# Substitutions in a minibinder against an AlpA family phage regulatory protein

The binder covered one face of a helix near the target's N-terminus, where tryptophan, leucine and tyrosine side chains lie beside a glycine and a glutamine, and it extended to an acidic patch on a later helix. The target was an AlpA family phage regulatory protein from Xanthomonadaceae, and the 82-residue binder met it mainly through its fourth and fifth helices. All structures and effects on binding described here were computed, and none was measured.

Target sequence: MGAAEHSTFWLLYGQYGATMTVEKFRDEFLPKITMKTLHNWIARGDAPRPLNGILDTRDVADWWDTLRRSNA

Starting binder: PNLKELYKLSRREFLKEFEKVVKNGEISLEELLDLAEVIHIKQGVSKREAKLRVAARRMAAEEGVSVREIANLMIKSQKRSL

This is the structural model for those sequences.
């Protein structure tokens, strides 16, 4: 438990809503890589897995928290 | 700052002034939320969804996300639309 337990989700929902396209996700969070590279990352589990090209913002928030904690 | 005048500006001019206001710490949470709602409605987000997004940002602030961090994400996203 902590004060920031859901803060990333609330932050991202406020900006992007419940979902975003994989293309929007790349543009916003990983602008330095190509869509081809991102698809490779997804395939090996290193980025949120989409359903029909659409990402759930909850999964994006969890991924982003995990990434930021790993780089601390 | 007179935030109502900001959305009369061109997109480029709006981003310049918005970044300045945020950098100087001249925007309150409530001012930011009002601006965000207007922006979302202008982008075609429904009024209901715009209100949900306002509520989400308020929740983020309650959990410790700074007004500056919320505003910076808005700025980042708007720049990518240019």
């Amino acid at each position: 438990m902590g004060a920031a337990e859901h803060s990333t989700f609330w932050l991202l929902y406020g900006q992007y809503g419940a979902t975003m396209t994989v293309e929007k996700f790349r543009d916003e969070f990983l602008p330095k890589i190509t869509m081809k590279t991102l698809h490779n990352w997804i395939a090996r589990g290193d980025a949120p897995r989409p359903l029909n090209g659409i990402l759930d913002t909850r999964d994006v928030a969890d991924w982003w928290d995990t990434l930021r904690r790993s780089n601390a | 700052p007179n935030l109502k005048e900001l959305y009369k500006l061109s997109r480029r001019e709006f981003l310049k002034e918005f970044e300045k206001v945020v950098k100087n710490g001249e925007i309150s949470l409530e001012e930011l939320l009002d601006l965000a709602e207007v922006i979302h409605i202008k982008q075609g987000v429904s009024k209901r969804e715009a209100k949900l997004r306002v509520a989400a940002r308020r929740m983020a602030a309650e959990e410790g996300v700074s007004v500056r961090e919320i505003a910076n994400l808005m700025i980042k996203s708007q720049k990518r639309s240019l």

Each variant was made from the best design so far, and substitutions always refer to the binder.

## The rim and the supporting helices

After E69H, in helix 5, the binder was predicted to lose affinity relative to the starting design. The glutamate had rested against target L11, which the histidine only grazed. The rigid ring may have fitted this edge less well than a flexible chain, and E69 stayed.

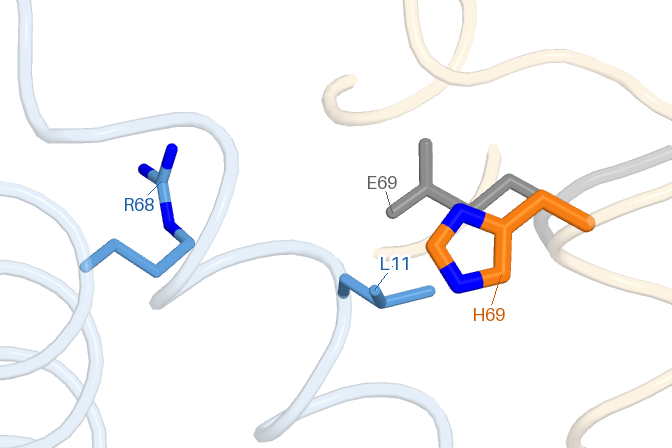
E69H near target L11 and R68, with the old side chain in gray, the new one in orange and target residues in blue. Dashes in these pictures mark polar contacts in a single prediction; the text goes by what most predictions agree on, which may be fewer bonds.

L52A, in helix 4, was modelled as equivalent to the starting design. Leucine and alanine both made only glancing contact with target Y13, so the larger side chain probably had little to contribute. This substitution was not carried forward.

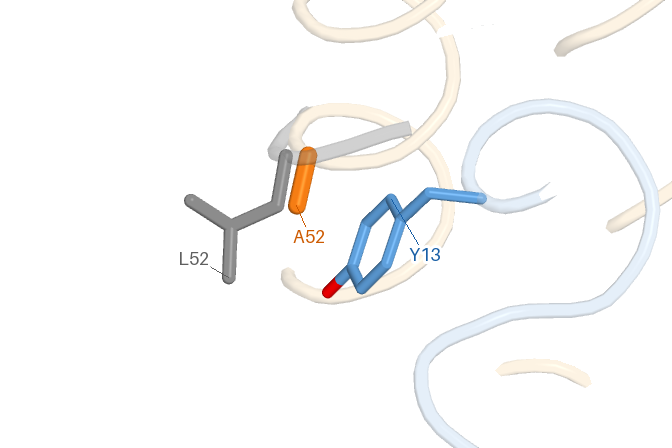
L52A beside target Y13.

Binding-wise, the E63Q variant was predicted to be unchanged. At the end of helix 4, glutamine kept the hydrogen bond to the backbone of target S7, but gave up the glutamate's contact with target H6 and its hydrogen bond to target W10. Neither those interactions nor the charge seemed essential, though E63 was retained.

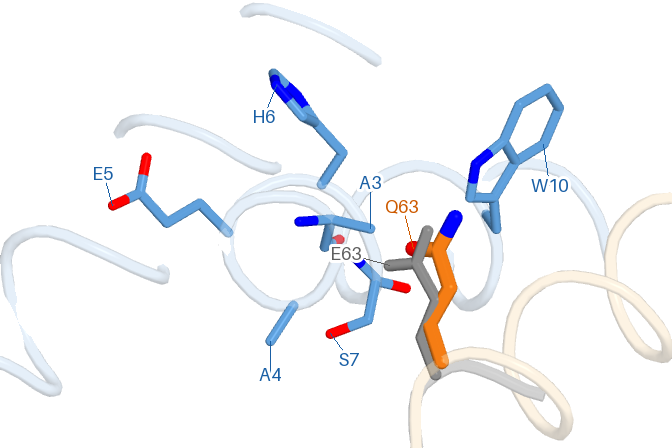
E63Q with target A3, A4, E5, H6, S7 and W10.

With V38S, in helix 3, the binder showed a computed gain in affinity. Neither valine nor the smaller, polar serine had a steady contact with the target. Binder E63 picked up a contact with target A4, so the effect may have been indirect, but the contacts offer no clear explanation. V38S became the best design so far.

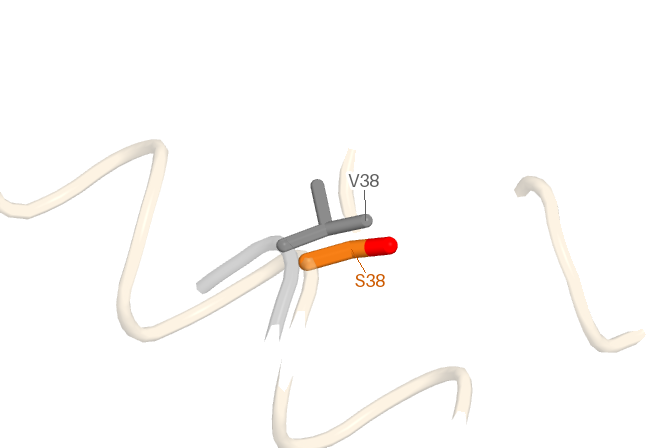
V38S, with no target residue close enough to be drawn.

## Along helices 4 and 5

Against the V38S design, R53Y was predicted to be far weaker and was dropped. The arginine in helix 4 had lain across target Y13 and G14. Tyrosine touched both and also reached target G17, but the binder shifted, losing the hydrogen bond from its E49 to target Y13 and the contact of its R80 with target P31. A stiff ring apparently could not fit here without disturbing distant parts of the interface.

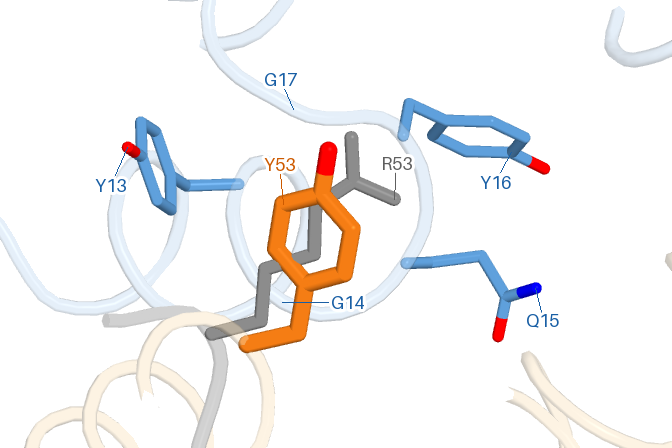
R53Y alongside target residues Y13 through G17.

Predicted binding was unchanged in the E63S/K76R variant. Serine still touched target S7, but lost the hydrogen bond to its backbone and the contacts with target A4 and H6. In helix 5, arginine preserved the lysine's charge and its hydrogen bond to the backbone of target E28. Both changes looked tolerable, although opposing effects could have cancelled, and neither was kept.

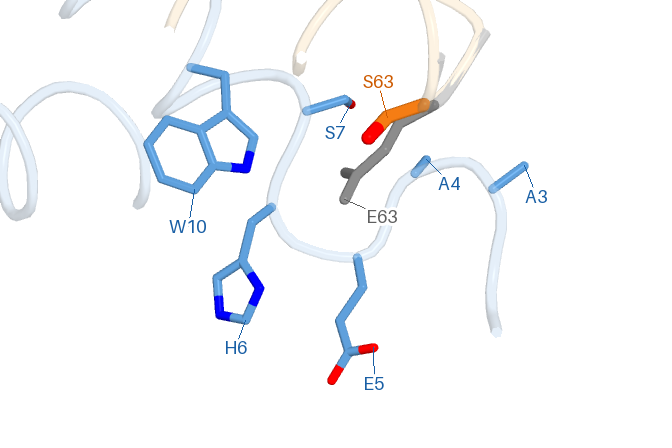
E63S with target residues A3 through S7 and W10.

After M59F/S77H, the binder was expected to lose affinity relative to the best design so far. Phenylalanine in helix 4 leaned on target W10, as methionine had. Histidine in helix 5 stayed against target Q15 but lacked the serine's hydrogen bond to it. That bond is a plausible cause, but the two substitutions were not separated. Both were discarded.

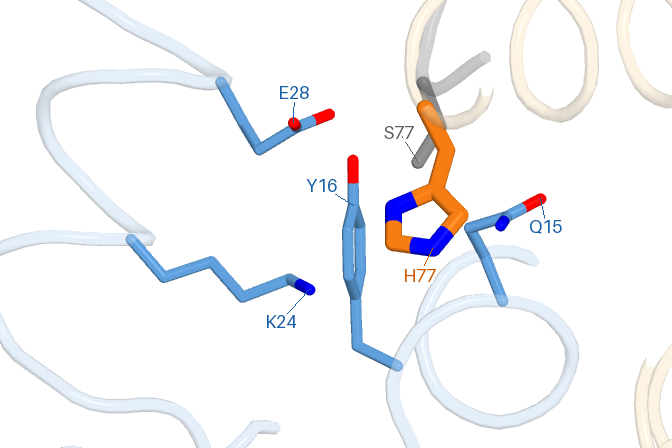
S77H among target Q15, Y16, K24 and E28.

S77F alone was modelled as far weaker than the best design so far. The ring touched target Q15 and K24 but could not replace the serine's hydrogen bond. Nearby, binder R80 gained a salt bridge with target E28 and left target P31. As with histidine, a bulky residue had replaced a small hydroxyl-bearing one, suggesting that size and hydrogen bonding matter here. S77 stayed.

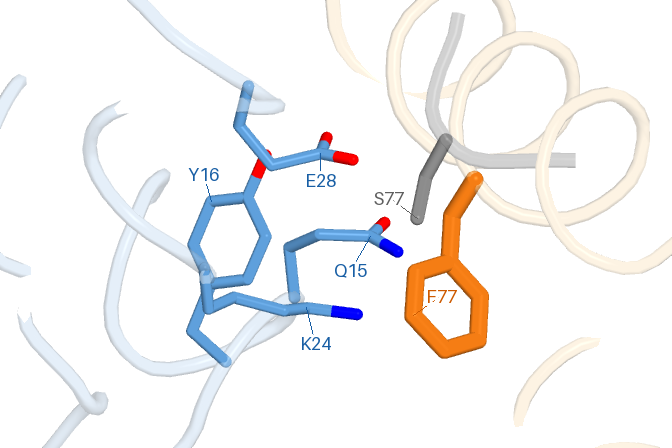
S77F among target Q15, Y16, K24 and E28.

Computed binding was severely impaired in the E63L variant, which was rejected. The glutamate had contacted target A4, H6 and S7, but with leucine the binder could not be placed reliably, leaving no new contacts to compare. Losing the charge is unlikely to be the whole reason, since glutamine and serine had been tolerated.

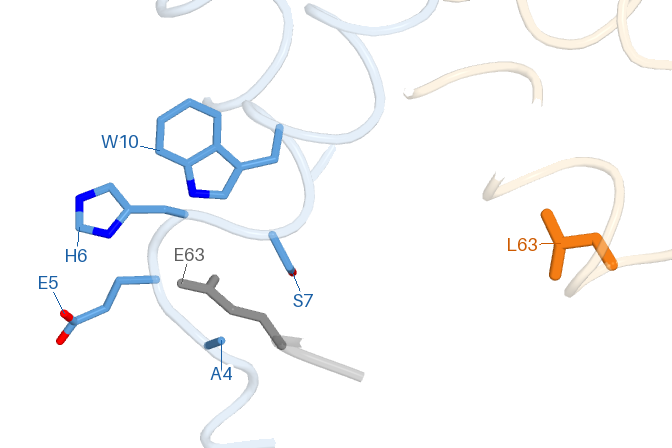
E63L laid onto the earlier design's pose, with target A4, E5, H6, S7 and W10.

With I39V, predicted affinity was on a par with the best design so far. Neither residue at this helix 3 position made lasting contact with the target, and removing a methyl group left the side chain branched and hydrophobic. I39 was retained.

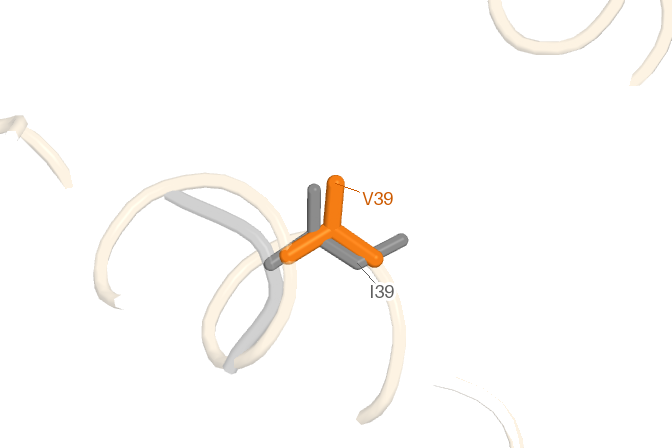
I39V, with no target residue near enough to be shown.

R80K, in helix 5, was computed to be equivalent to the best design so far. Lysine remained against target E28 and P31 but lost the arginine's hold on target D27, including a backbone hydrogen bond. A long, positive side chain may be sufficient beside this acidic patch. R80 stayed.

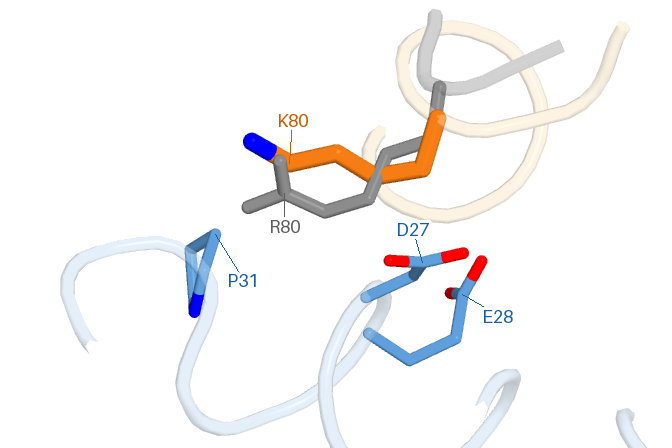
R80K beside target D27, E28 and P31.

## The surface around target G14 and its flanks

Binding-wise, the R57F variant was predicted to be improved. The arginine in helix 4 had hydrogen-bonded to target Q15 and the backbone of target G14. Phenylalanine instead spread over target L11, G14 and Q15, while binder H40 gained contact with target Q15 and binder R53 with target G17. Glycine leaves a shallow hollow on a helix, and a flat, hydrophobic ring probably covered it well enough to outweigh the lost hydrogen bonds. The best design so far became V38S/R57F.

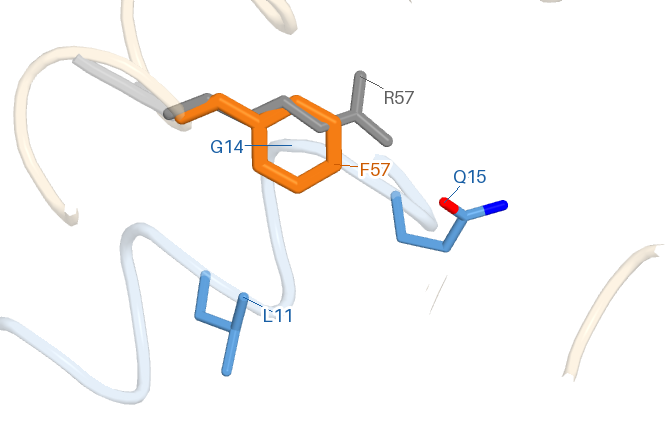
R57F facing target L11, G14 and Q15.

After F57V, the binder showed a large computed loss in affinity relative to that design. Valine reached only target G14, and binder I70 also lost contact with target L11. Hydrophobicity alone therefore seemed insufficient without the size to span the hollow. F57 stayed.

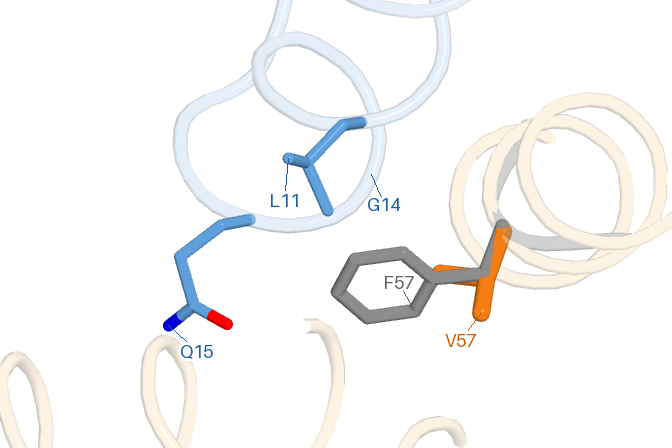
F57V facing target L11, G14 and Q15.

R53Y, now made alongside F57, was predicted to be far weaker than the best design so far. Arginine had stretched over target Y13, G14 and G17, whereas the tyrosine variant gave no trustworthy arrangement of the complex. A poor result in both backgrounds supported the idea that the ring fitted badly here, and R53 was retained.

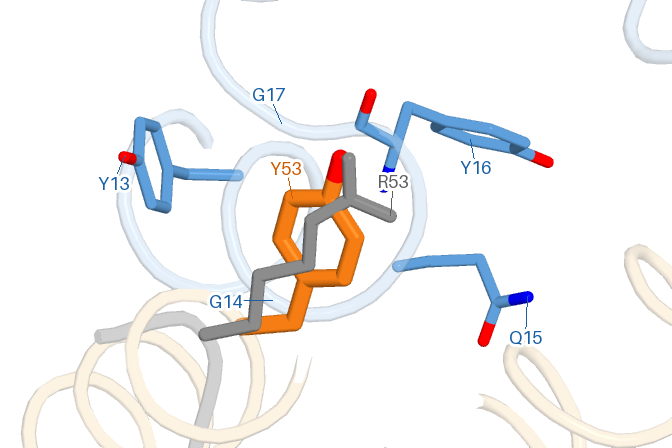
R53Y laid onto the earlier design's pose, with target residues Y13 through G17.

Modelled binding was unchanged in the M59I/E63V variant, which was not kept. Isoleucine maintained contact with target W10, and valine touched target A3 and S7 in place of A4 and S7. Binder V65 gained contact with target S7, and binder S77 a hydrogen bond to target E28. Meanwhile, binder E49 lost its hydrogen bond to target Y13, and binder L73 its contact with target Y16. These changes may have balanced out. Tolerance of valine also argued against blaming the E63L result simply on hydrophobicity.

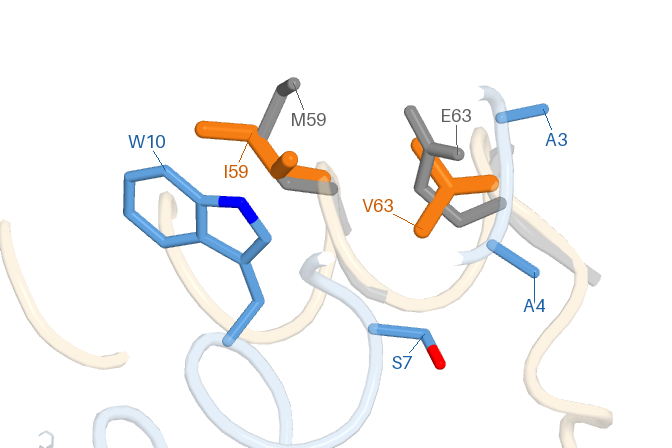
M59I/E63V with target A3, A4, S7 and W10.

With F57Q, expected affinity fell far below that of the best design so far. Like valine, glutamine touched only target G14. Binder H40 left target Q15, and binder R53 moved from target Y13 and G17 to hydrogen-bond with the backbone of target Q15 and Y16. Those new polar contacts apparently could not make up for the ring's broad coverage, so F57 stayed.

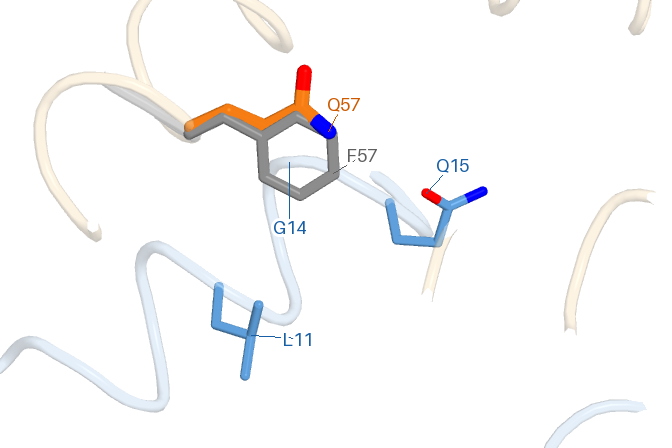
F57Q facing target L11, G14 and Q15.

## The edge near target S7, W10 and L11

E69Q was predicted to be equivalent to the best design so far and was not adopted. Glutamine gave up both the negative charge and steady contact with target L11, so neither appeared necessary in this background. That made the weakened contact an unconvincing explanation for the earlier E69H result.

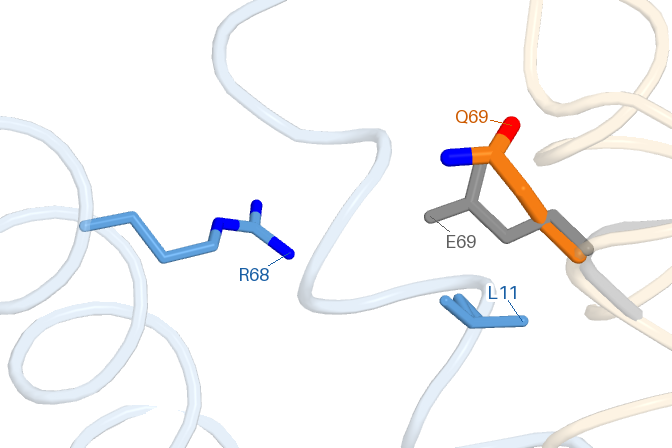
E69Q near target L11 and R68.

Computed binding was improved in the L9R/M59R variant. Binder position 9, in helix 1, had no steady target contact before or after. R59 lay against target W10, as methionine had, and binder S77 gained a hydrogen bond to target E28. Arginine can form a cation–π interaction with tryptophan, which might have helped, but neither substitution was tested alone. Both were carried forward.

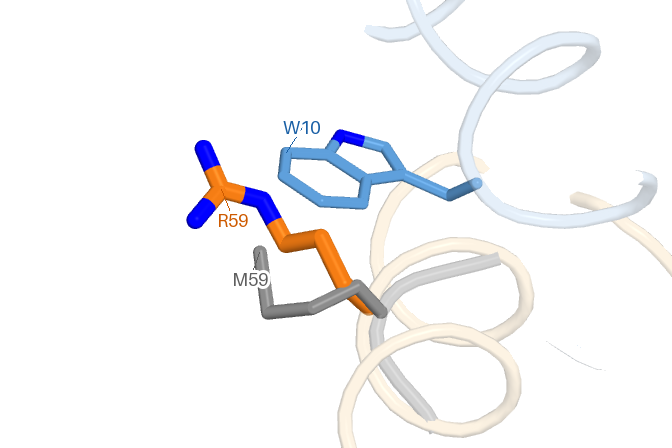
M59R beside target W10.

After E63Q in this new background, predicted affinity matched the best design so far. Glutamate and glutamine both touched target S7 and hydrogen-bonded to its backbone, again suggesting that the charge mattered little. E63 was retained.

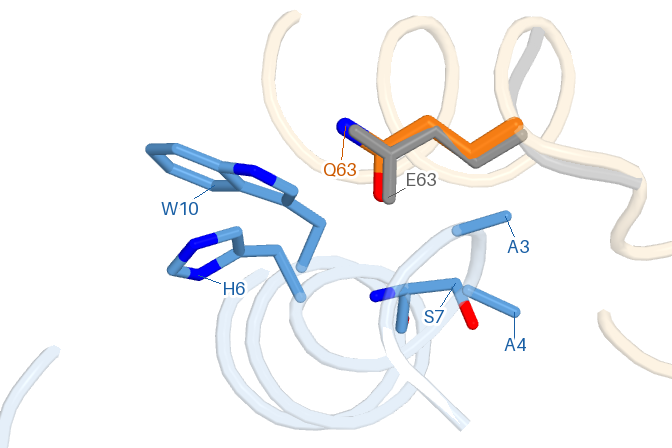
E63Q with target A3, A4, H6, S7 and W10.

## The whole interface

The best design overall was L9R/V38S/R57F/M59R. It was predicted to bind far better than the starting design, with a confidently modelled interface.

Final binder: PNLKELYKRSRREFLKEFEKVVKNGEISLEELLDLAESIHIKQGVSKREAKLRVAAFRRAAEEGVSVREIANLMIKSQKRSL

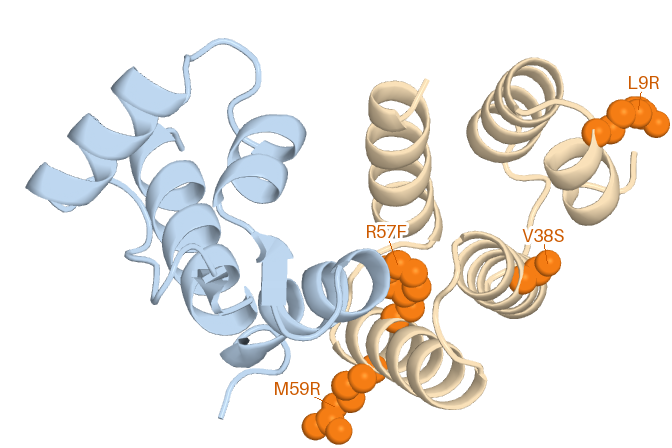
The final complex, with the target in pale blue, the binder in pale orange and side chains that differ from the start as orange spheres.

The predictions favor a broad aromatic side chain at binder position 57, covering target L11, G14 and Q15. Around it, binder A56, A60, V65, I70 and L73 formed a hydrophobic surface against target W10, L11, Y13 and Y16, while binder H40 and E49 supplied hydrogen bonds. None of these surrounding positions was varied, so their preferences remain untested.

On either side of that center, the predictions favor a flexible arginine at binder position 53 and a small, hydrogen-bonding serine at 77, facing target Q15. The binder's edges were more permissive: arginine or lysine served at 80, glutamate or glutamine at 63 and 69, and several side chains at 59 reached target W10. Serine at 38 and the paired arginines at 9 and 59 were also favored, for less certain reasons.

The choices to avoid in the binder, by these predictions, are valine or glutamine at 57, tyrosine at 53, bulky rings at 77, leucine at 63 and histidine at 69.